The target is a DUF6922 domain-containing protein from Clostridia.

Target sequence: MKLPDSFKRLFRNYNFQKIDTEKHDKMIIKTTLVLGTWEQILWLFEFYGKNKIGDVFREDLNGLRELPEPVVNLWGLLFLDEQQNVDEMERQEAESKLKKWSCRRWVPIDFVI

Starting minibinder sequence: MSELDELMLRIIEIIEKLIDKGYYEEASQALSVAGRIMAEEAAKGEIDEKVVEKFKKAYEKLKQ

Structure prediction before any mutation:
């Protein structure tokens, strides 16, 4: 089945006419959770259902983690329980700390010489 | 009141609790995304008034 025309703006880098709601369900769900307007998200929930969307959301967190941190912090409040949200916040804090350390390029003077 | 109105209302209530517990950055990120989602339709009056009011309260609470 085809997406409503209102979704064209979310998929400008794709051949919109070839997007199929069954074949490309995970891409549609994740893109809409990240970039969707209220109307697009409402359609998404009506079409796929809360459970399917939640499954895709959790699959991403346990896999490639393509969803941006702010998006995870919003939708996690719906799709994760309290402990899962706490665990995710702790993971994000630990990752932020590691990034600061990695961005600090330390090169020993001995290596230069 | 649509299903999304009810879901967003519950989400914002949880954001308020995060603010109470001191998770300010996480609450700020979540509220920012919620605001982007709601912006156009809220301006048109197409989102339930309770949801918009709850969002504004959470925003003011976070600014303290």
């Amino acid at each position: 089945m085809k997406l409503p025309d209102s979704f064209k703006r979310l998929f400008r880098n794709y051949n919109f006419q070839k997007i199929d709601t069954e074949k490309h369900d995970k891409m549609i769900i994740k893109t809409t959770l990240v970039l969707g307007t209220w109307e697009q998200i409402l359609w998404l929930f009506e079409f796929y259902g809360k459970n399917k969307i939640g499954d895709v959301f959790r699959e991403d967190l346990n896999g490639l983690r393509e969803l941006p941190e702010p998006v995870v912090n919003l939708w996690g409040l719906l799709f994760l329980d309290e402990q899962q949200n706490v665990d995710e916040m702790e993971r994000q804090e630990a990752e932020s700390k590691l990034k600061k350390w990695s961005c600090r390029r330390w090169v020993p003077i001995d290596f230069v010489i | 009141m649509s299903e999304l109105d009810e879901l967003m209302l519950r989400i914002i209530e949880i954001i308020e609790k995060l603010i109470d517990k001191g998770y300010y950055e996480e609450a700020s990120q979540a509220l920012s995304v919620a605001g982007r989602i709601m912006a156009e339709e809220a301006a048109k009056g197409e989102i339930d008034e309770k949801v918009v009011e709850k969002f504004k309260k959470a925003y003011e609470k976070l600014k303290q």

All structures and outcomes described here were predicted by a model, and none was measured in an experiment.

## Candidate 1: E26→D

The first edit, E26→D, shortened a glutamate in the binder's second helix that lay against the target's M89. Computed binding went down sharply, and the model could not place the binder reliably. Aspartate keeps the charge but offers less hydrocarbon to a methionine and is less suited to a helix, either of which may have mattered.

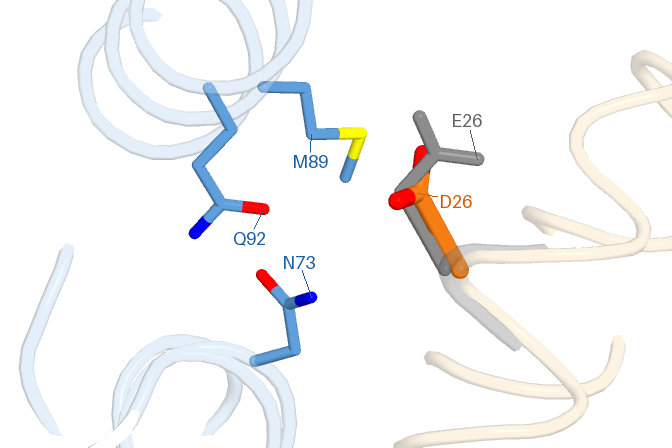
E26→D overlaid on the incumbent's pose near N73, M89 and Q92, with the old side chain gray, the new one orange and target residues blue. Here and below, any dashes link polar atoms that lie close in one sampled model; the text counts only contacts that most of the models share.

## Candidate 2: A34→G + E46→D

A34, in the second helix, grazed the target's L74, while the loop residue E46 had no consistent partner. The candidate was expected to be a much weaker binder, and its position on the target was uncertain. Glycine may have loosened the helix, though the two edits could not be separated.

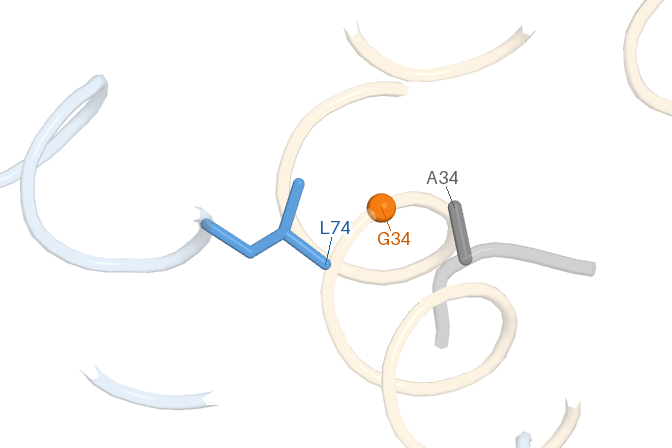
A34→G beside the target's L74.

## Candidate 3: S2→R + R36→Y

S2, near the binder's N-terminus, only brushed the target's L42. R36, in the second helix, hydrogen-bonded to the target backbone at V34, L35 and G36 and rested on L35. The pair was predicted to be severely damaging, leaving no dependable binding geometry. Tyrosine cannot reproduce arginine's fan of hydrogen-bond donors, a plausible cause, although S2→R might have contributed.

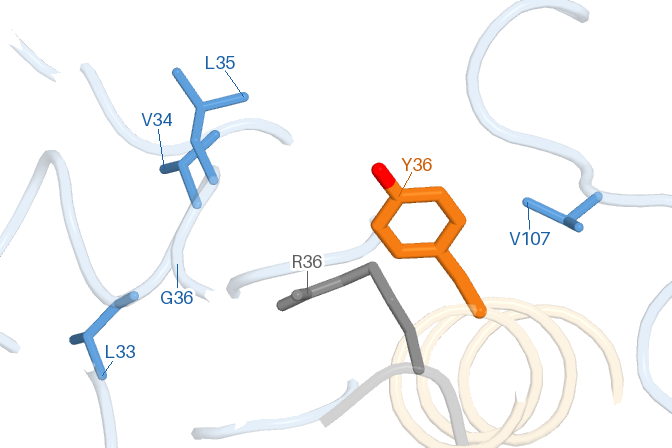
R36→Y with the target's L33, V34, L35 and G36.

## Candidate 4: I47→S

I47 reached from a binder loop to the target's W38. Replacing it with serine was predicted to destabilize the complex greatly, and no clear docking emerged. A small polar side chain probably could not cover the tryptophan ring as isoleucine had.

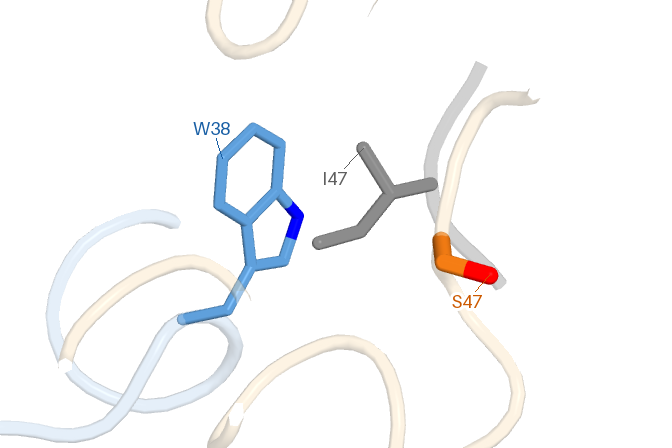
I47→S overlaid on the incumbent's pose at the target's W38.

## Candidate 5: Q29→Y + R36→E

Q29, in the second helix, sat against the target's P70 and hydrogen-bonded to N73, while R36 held the target backbone from V34 to G36. Computed binding fell steeply, and the binding mode became unclear. Glutamate would be expected to repel the backbone carbonyls that arginine can engage, and tyrosine may have been too bulky at 29. Either could account for the loss.

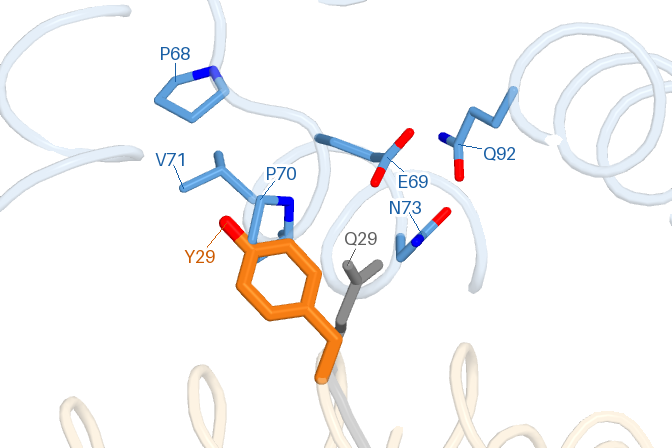
Q29→Y overlaid on the incumbent's pose near the target's E69, P70 and N73.

## Candidate 6: I11→F + Y23→V

I11, in the first helix, nestled against the target's L77 and L78, and the loop residue Y23 lay on its M89. This candidate was expected to be a far weaker binder, and the model settled on no trustworthy arrangement. Both edits put hydrophobic side chains in place, but shape matters too: phenylalanine may have crowded the leucines, or valine may have fallen short of M89.

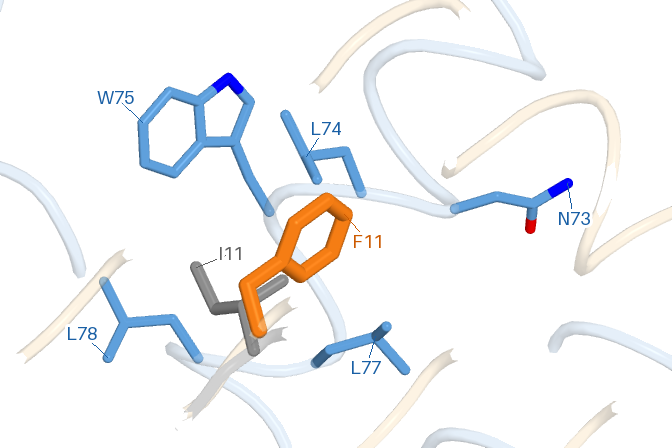
I11→F overlaid on the incumbent's pose among the target's L74, W75, L77 and L78.

## Candidate 7: Y23→W

This edit enlarged the aromatic ring that lay on the target's M89. It was predicted to be highly damaging. The tryptophan still touched M89 and also reached the target's E90, so the contacts did not explain the drop. Touching more of the target was no guarantee of better computed binding.

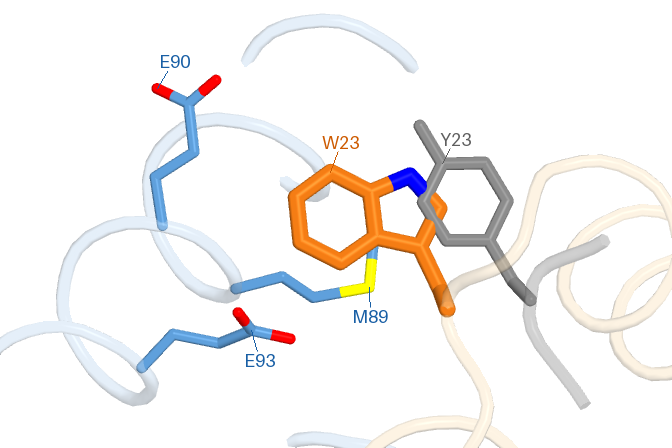
Y23→W with the target's M89, E90 and E93.

## Candidate 8: M8→I

M8, in the first helix, was among the binder residues surrounding the target's W38. With isoleucine there, computed binding went down a long way and the binder's placement was doubtful. A flexible, unbranched methionine can mold itself to a ring, which the shorter, β-branched isoleucine probably could not do.

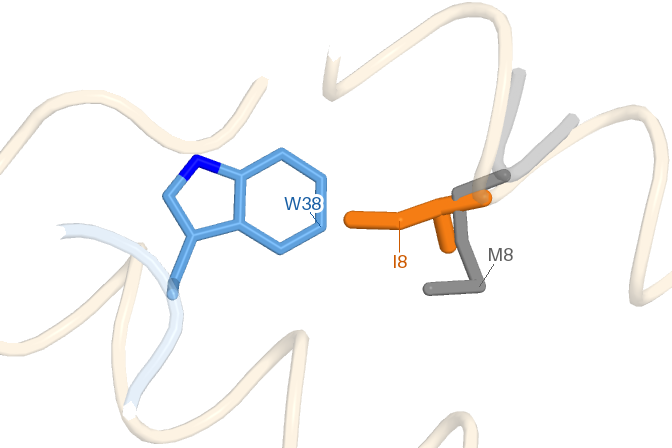
M8→I overlaid on the incumbent's pose at the target's W38.

## Candidate 9: R36→A + E41→Q

R36 supplied hydrogen bonds to the target backbone at V34 to G36. E41, further along the second helix, touched the target's W38 and hydrogen-bonded to the backbone of E39, close to that residue's negative charge. The edits were predicted to destabilize the complex severely, with no reliable structure for it. Glutamine removed a possible repulsion, but alanine gave up the arginine's bonds. R36 was again a suspect, though it was never edited alone.

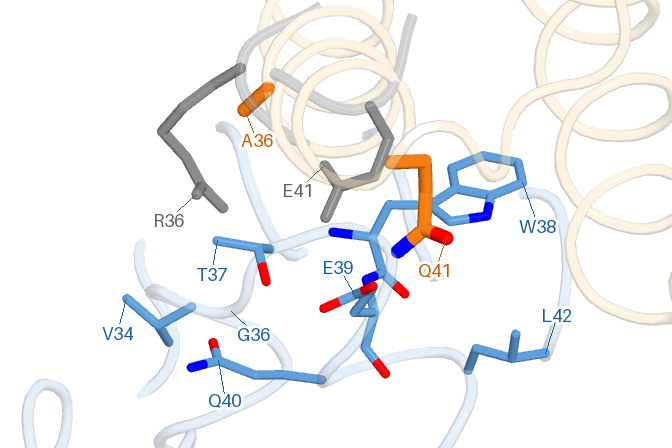
R36→A + E41→Q overlaid on the incumbent's pose near the target's V34, G36, W38 and E39.

## Candidate 10: L4→K + Q29→Y

L4, early in the first helix, fitted against the target's W38, I41 and L42, and Q29 met its P70 and N73. The candidate was expected to be a much weaker binder and could not be docked with confidence. Lysine brought a charge to a greasy patch, a likely penalty, but the tyrosine had also featured in an earlier large loss.

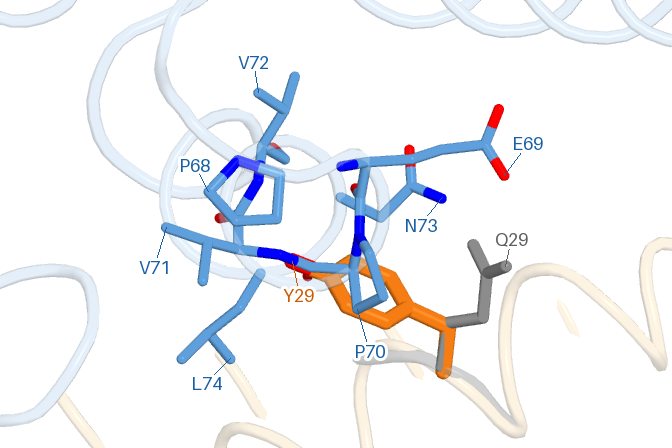
Q29→Y overlaid on the incumbent's pose beside the target's P68 to L74.

## Candidate 11: L4→Y + Q29→F

Aromatic rings now replaced both the leucine on the target's W38, I41 and L42 and the glutamine at its P70 and N73. The combination was predicted to be very damaging, and the geometry of the complex was left unresolved. Phenylalanine cannot make glutamine's hydrogen bond to N73, and tyrosine may have overfilled the leucine's site. Their individual costs remained unknown.

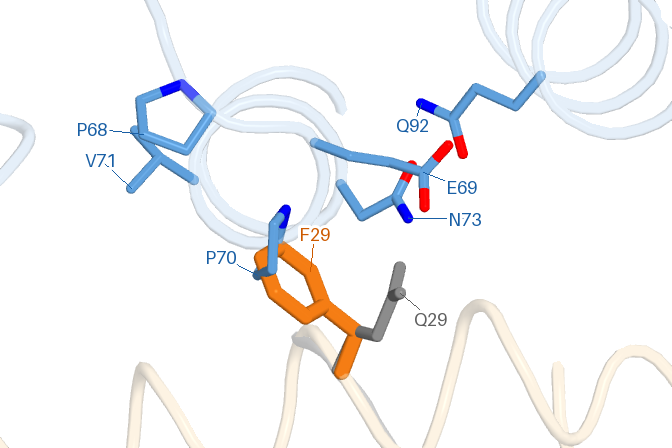
Q29→F overlaid on the incumbent's pose near the target's E69, P70 and N73.

## Candidate 12: E25→K

E25, in the second helix, made no lasting contact with the target. Reversing its charge was predicted to be advantageous, and this candidate became the incumbent. K25 formed a salt bridge with the target's E69, and the binder's Q29 now leaned on E69 too, while A30 lost touch with the target's N73. The gain most likely came from offering an acidic target residue an opposite charge.

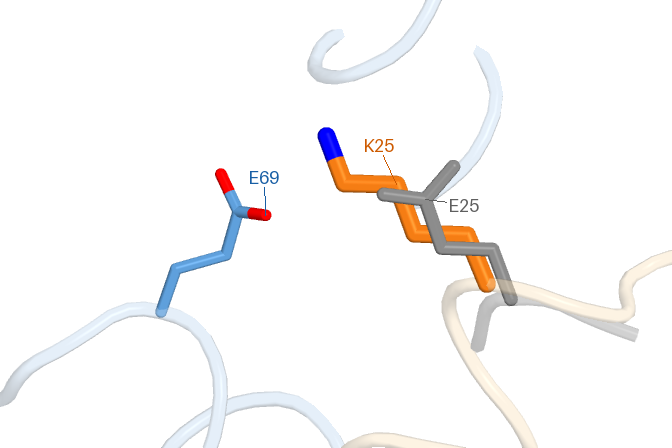
E25→K with the target's E69.

## Candidate 13: E26→V + E41→A

These edits, made with K25 in place, removed two acids: E26 on the target's M89, and E41, which touched W38 and bonded to the backbone of the like-charged E39. They were predicted to stabilize the complex, and both were carried forward in the new incumbent.

V26 contacted the target's N73 as well as M89, although the binder's L18 drew away from M89. A41 stayed on W38, shedding both the hydrogen bond and the repulsion. Since valine was accepted at 26, aspartate's earlier trouble probably reflected a charge held on a short stalk, more than shortness or helix preference alone. Better nonpolar packing, relief of repulsion or both could explain the gain.

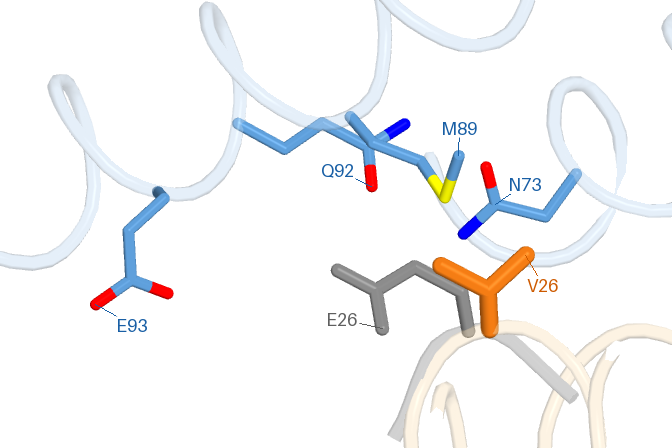
E26→V with the target's N73, M89, Q92 and E93.

## Candidate 14: I14→M + Q29→E

I14, in the first helix, rested on the target's L77. Q29 now hydrogen-bonded to its E69 and N73 and lay against E69 and P70. The edits were predicted to be tolerated, with little net change, and the incumbent stayed.

M14 kept the L77 contact. E29 still bonded to N73 but lost the bond to E69 and placed a negative charge beside it. Elsewhere, the binder's L18 and A30 regained the target's M89 and N73, respectively. Gains and losses may have cancelled, with glutamate's glutamine-like shape preserving the fit.

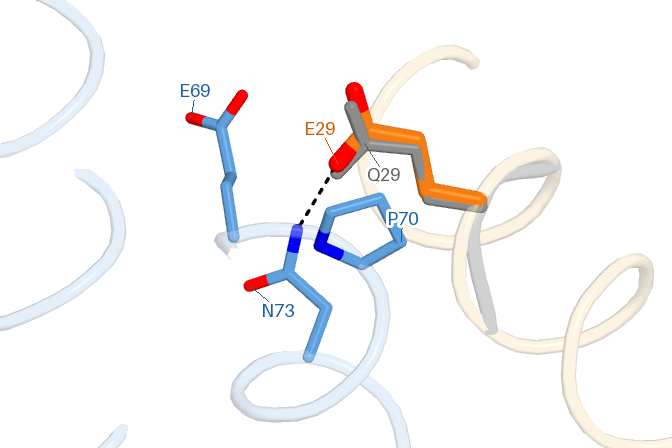
Q29→E with the target's E69, P70 and N73.

## Candidate 15: D5→R

D5, in the first helix, lay against the target's W38. With arginine there, computed binding went down, and the edit was dropped. R5 only skimmed the ring. Arginine can stack on tryptophan, but here the long side chain apparently lost the snug contact without finding a substitute.

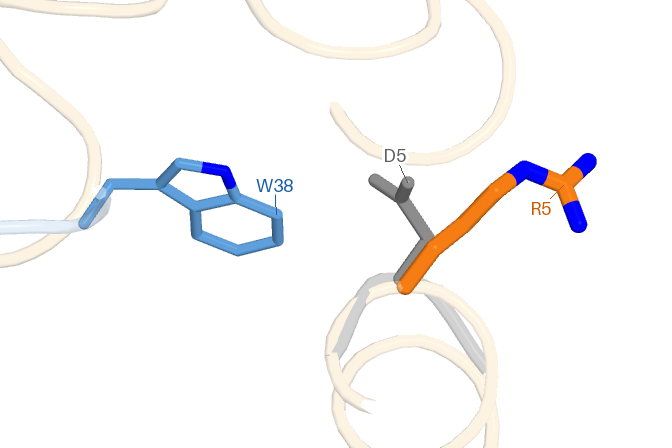
D5→R beside the target's W38.

## Candidate 16: S2→K

This edit lengthened the serine that had brushed the target's L42. Computed binding was essentially unchanged, so the incumbent was retained. K2 made fuller contact with L42, but at a probably flexible chain end that seemed to count for little. Tolerance of a positive charge here also hinted that R36→Y had been the costlier edit in candidate 3.

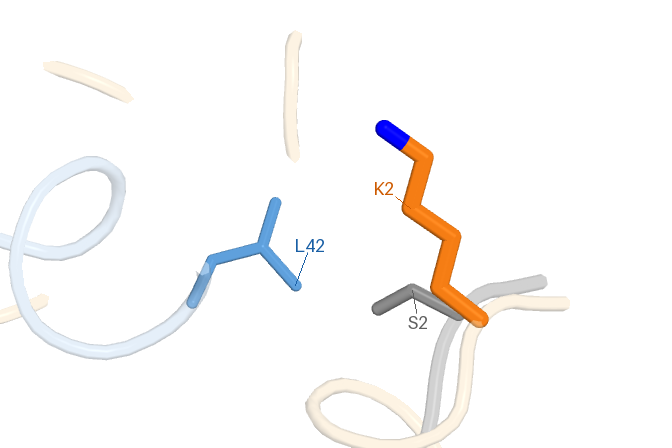
S2→K beside the target's L42.

## Candidate 17: A34→S

A34 made only glancing contact with the target's L74. Serine was predicted to be tolerated but brought no clear advantage, and it was not kept. S34 touched L74 just as lightly, while the binder's I11 gained a contact with that leucine. The position appeared to accept either small side chain.

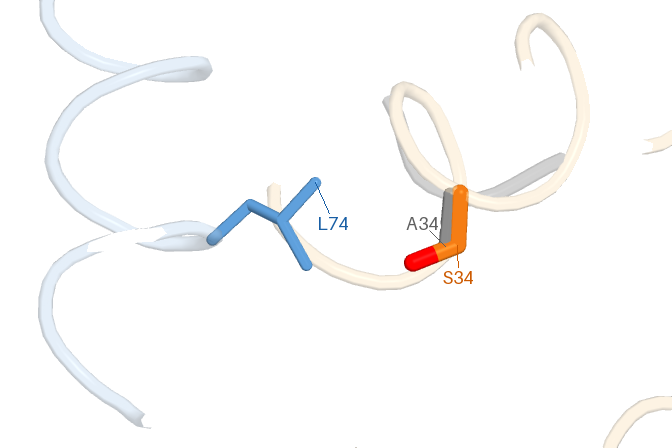
A34→S beside the target's L74.

## What the predictions favor

The best design was candidate 13, carrying E25→K + E26→V + E41→A. It was expected to be a much stronger binder than the starting design, and its interface was modelled with confidence.

Final sequence: MSELDELMLRIIEIIEKLIDKGYYKVASQALSVAGRIMAEAAAKGEIDEKVVEKFKKAYEKLKQ

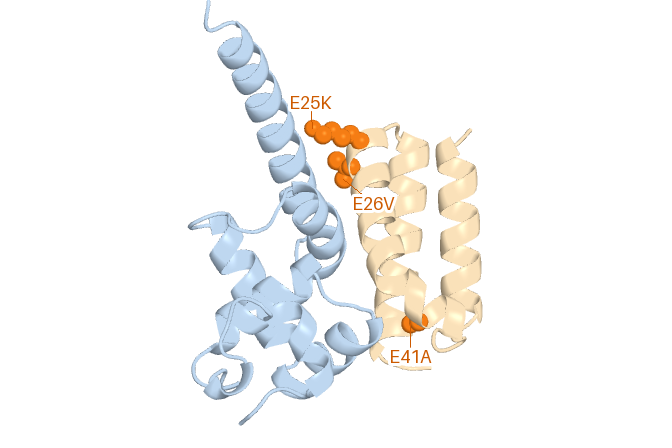
The final complex, with the target pale blue, the binder pale orange and the side chains that differ from the start as orange spheres.

The predictions favor close, mostly nonpolar cover for the target's W38, supplied by binder positions 4, 5, 8, 37, 38, 41 and 47, with I37 adding a backbone hydrogen bond. Single edits supported keeping aspartate at 5, methionine at 8 and isoleucine at 47. A second hydrophobic surface, the target's L74, W75, L77 and L78, was met by aliphatic side chains at 7, 11, 14, 15, 18, 30 and 33. At the target's M89, the preferred design used tyrosine at 23 and valine at 26.

Around these patches, the predictions favor lysines at 21 and 25 facing the target's E82 and E69, a glutamine-sized polar residue at 29 for N73, and arginine at 36 for the backbone of V34 to G36. They argue against aspartate at 26 and tryptophan at 23. Less certainly, because the edits came in pairs, they discourage replacing L4 or R36, putting a ring at 11 or 29, using glycine at 34, and leaving an acid at 41 beside the target's E39.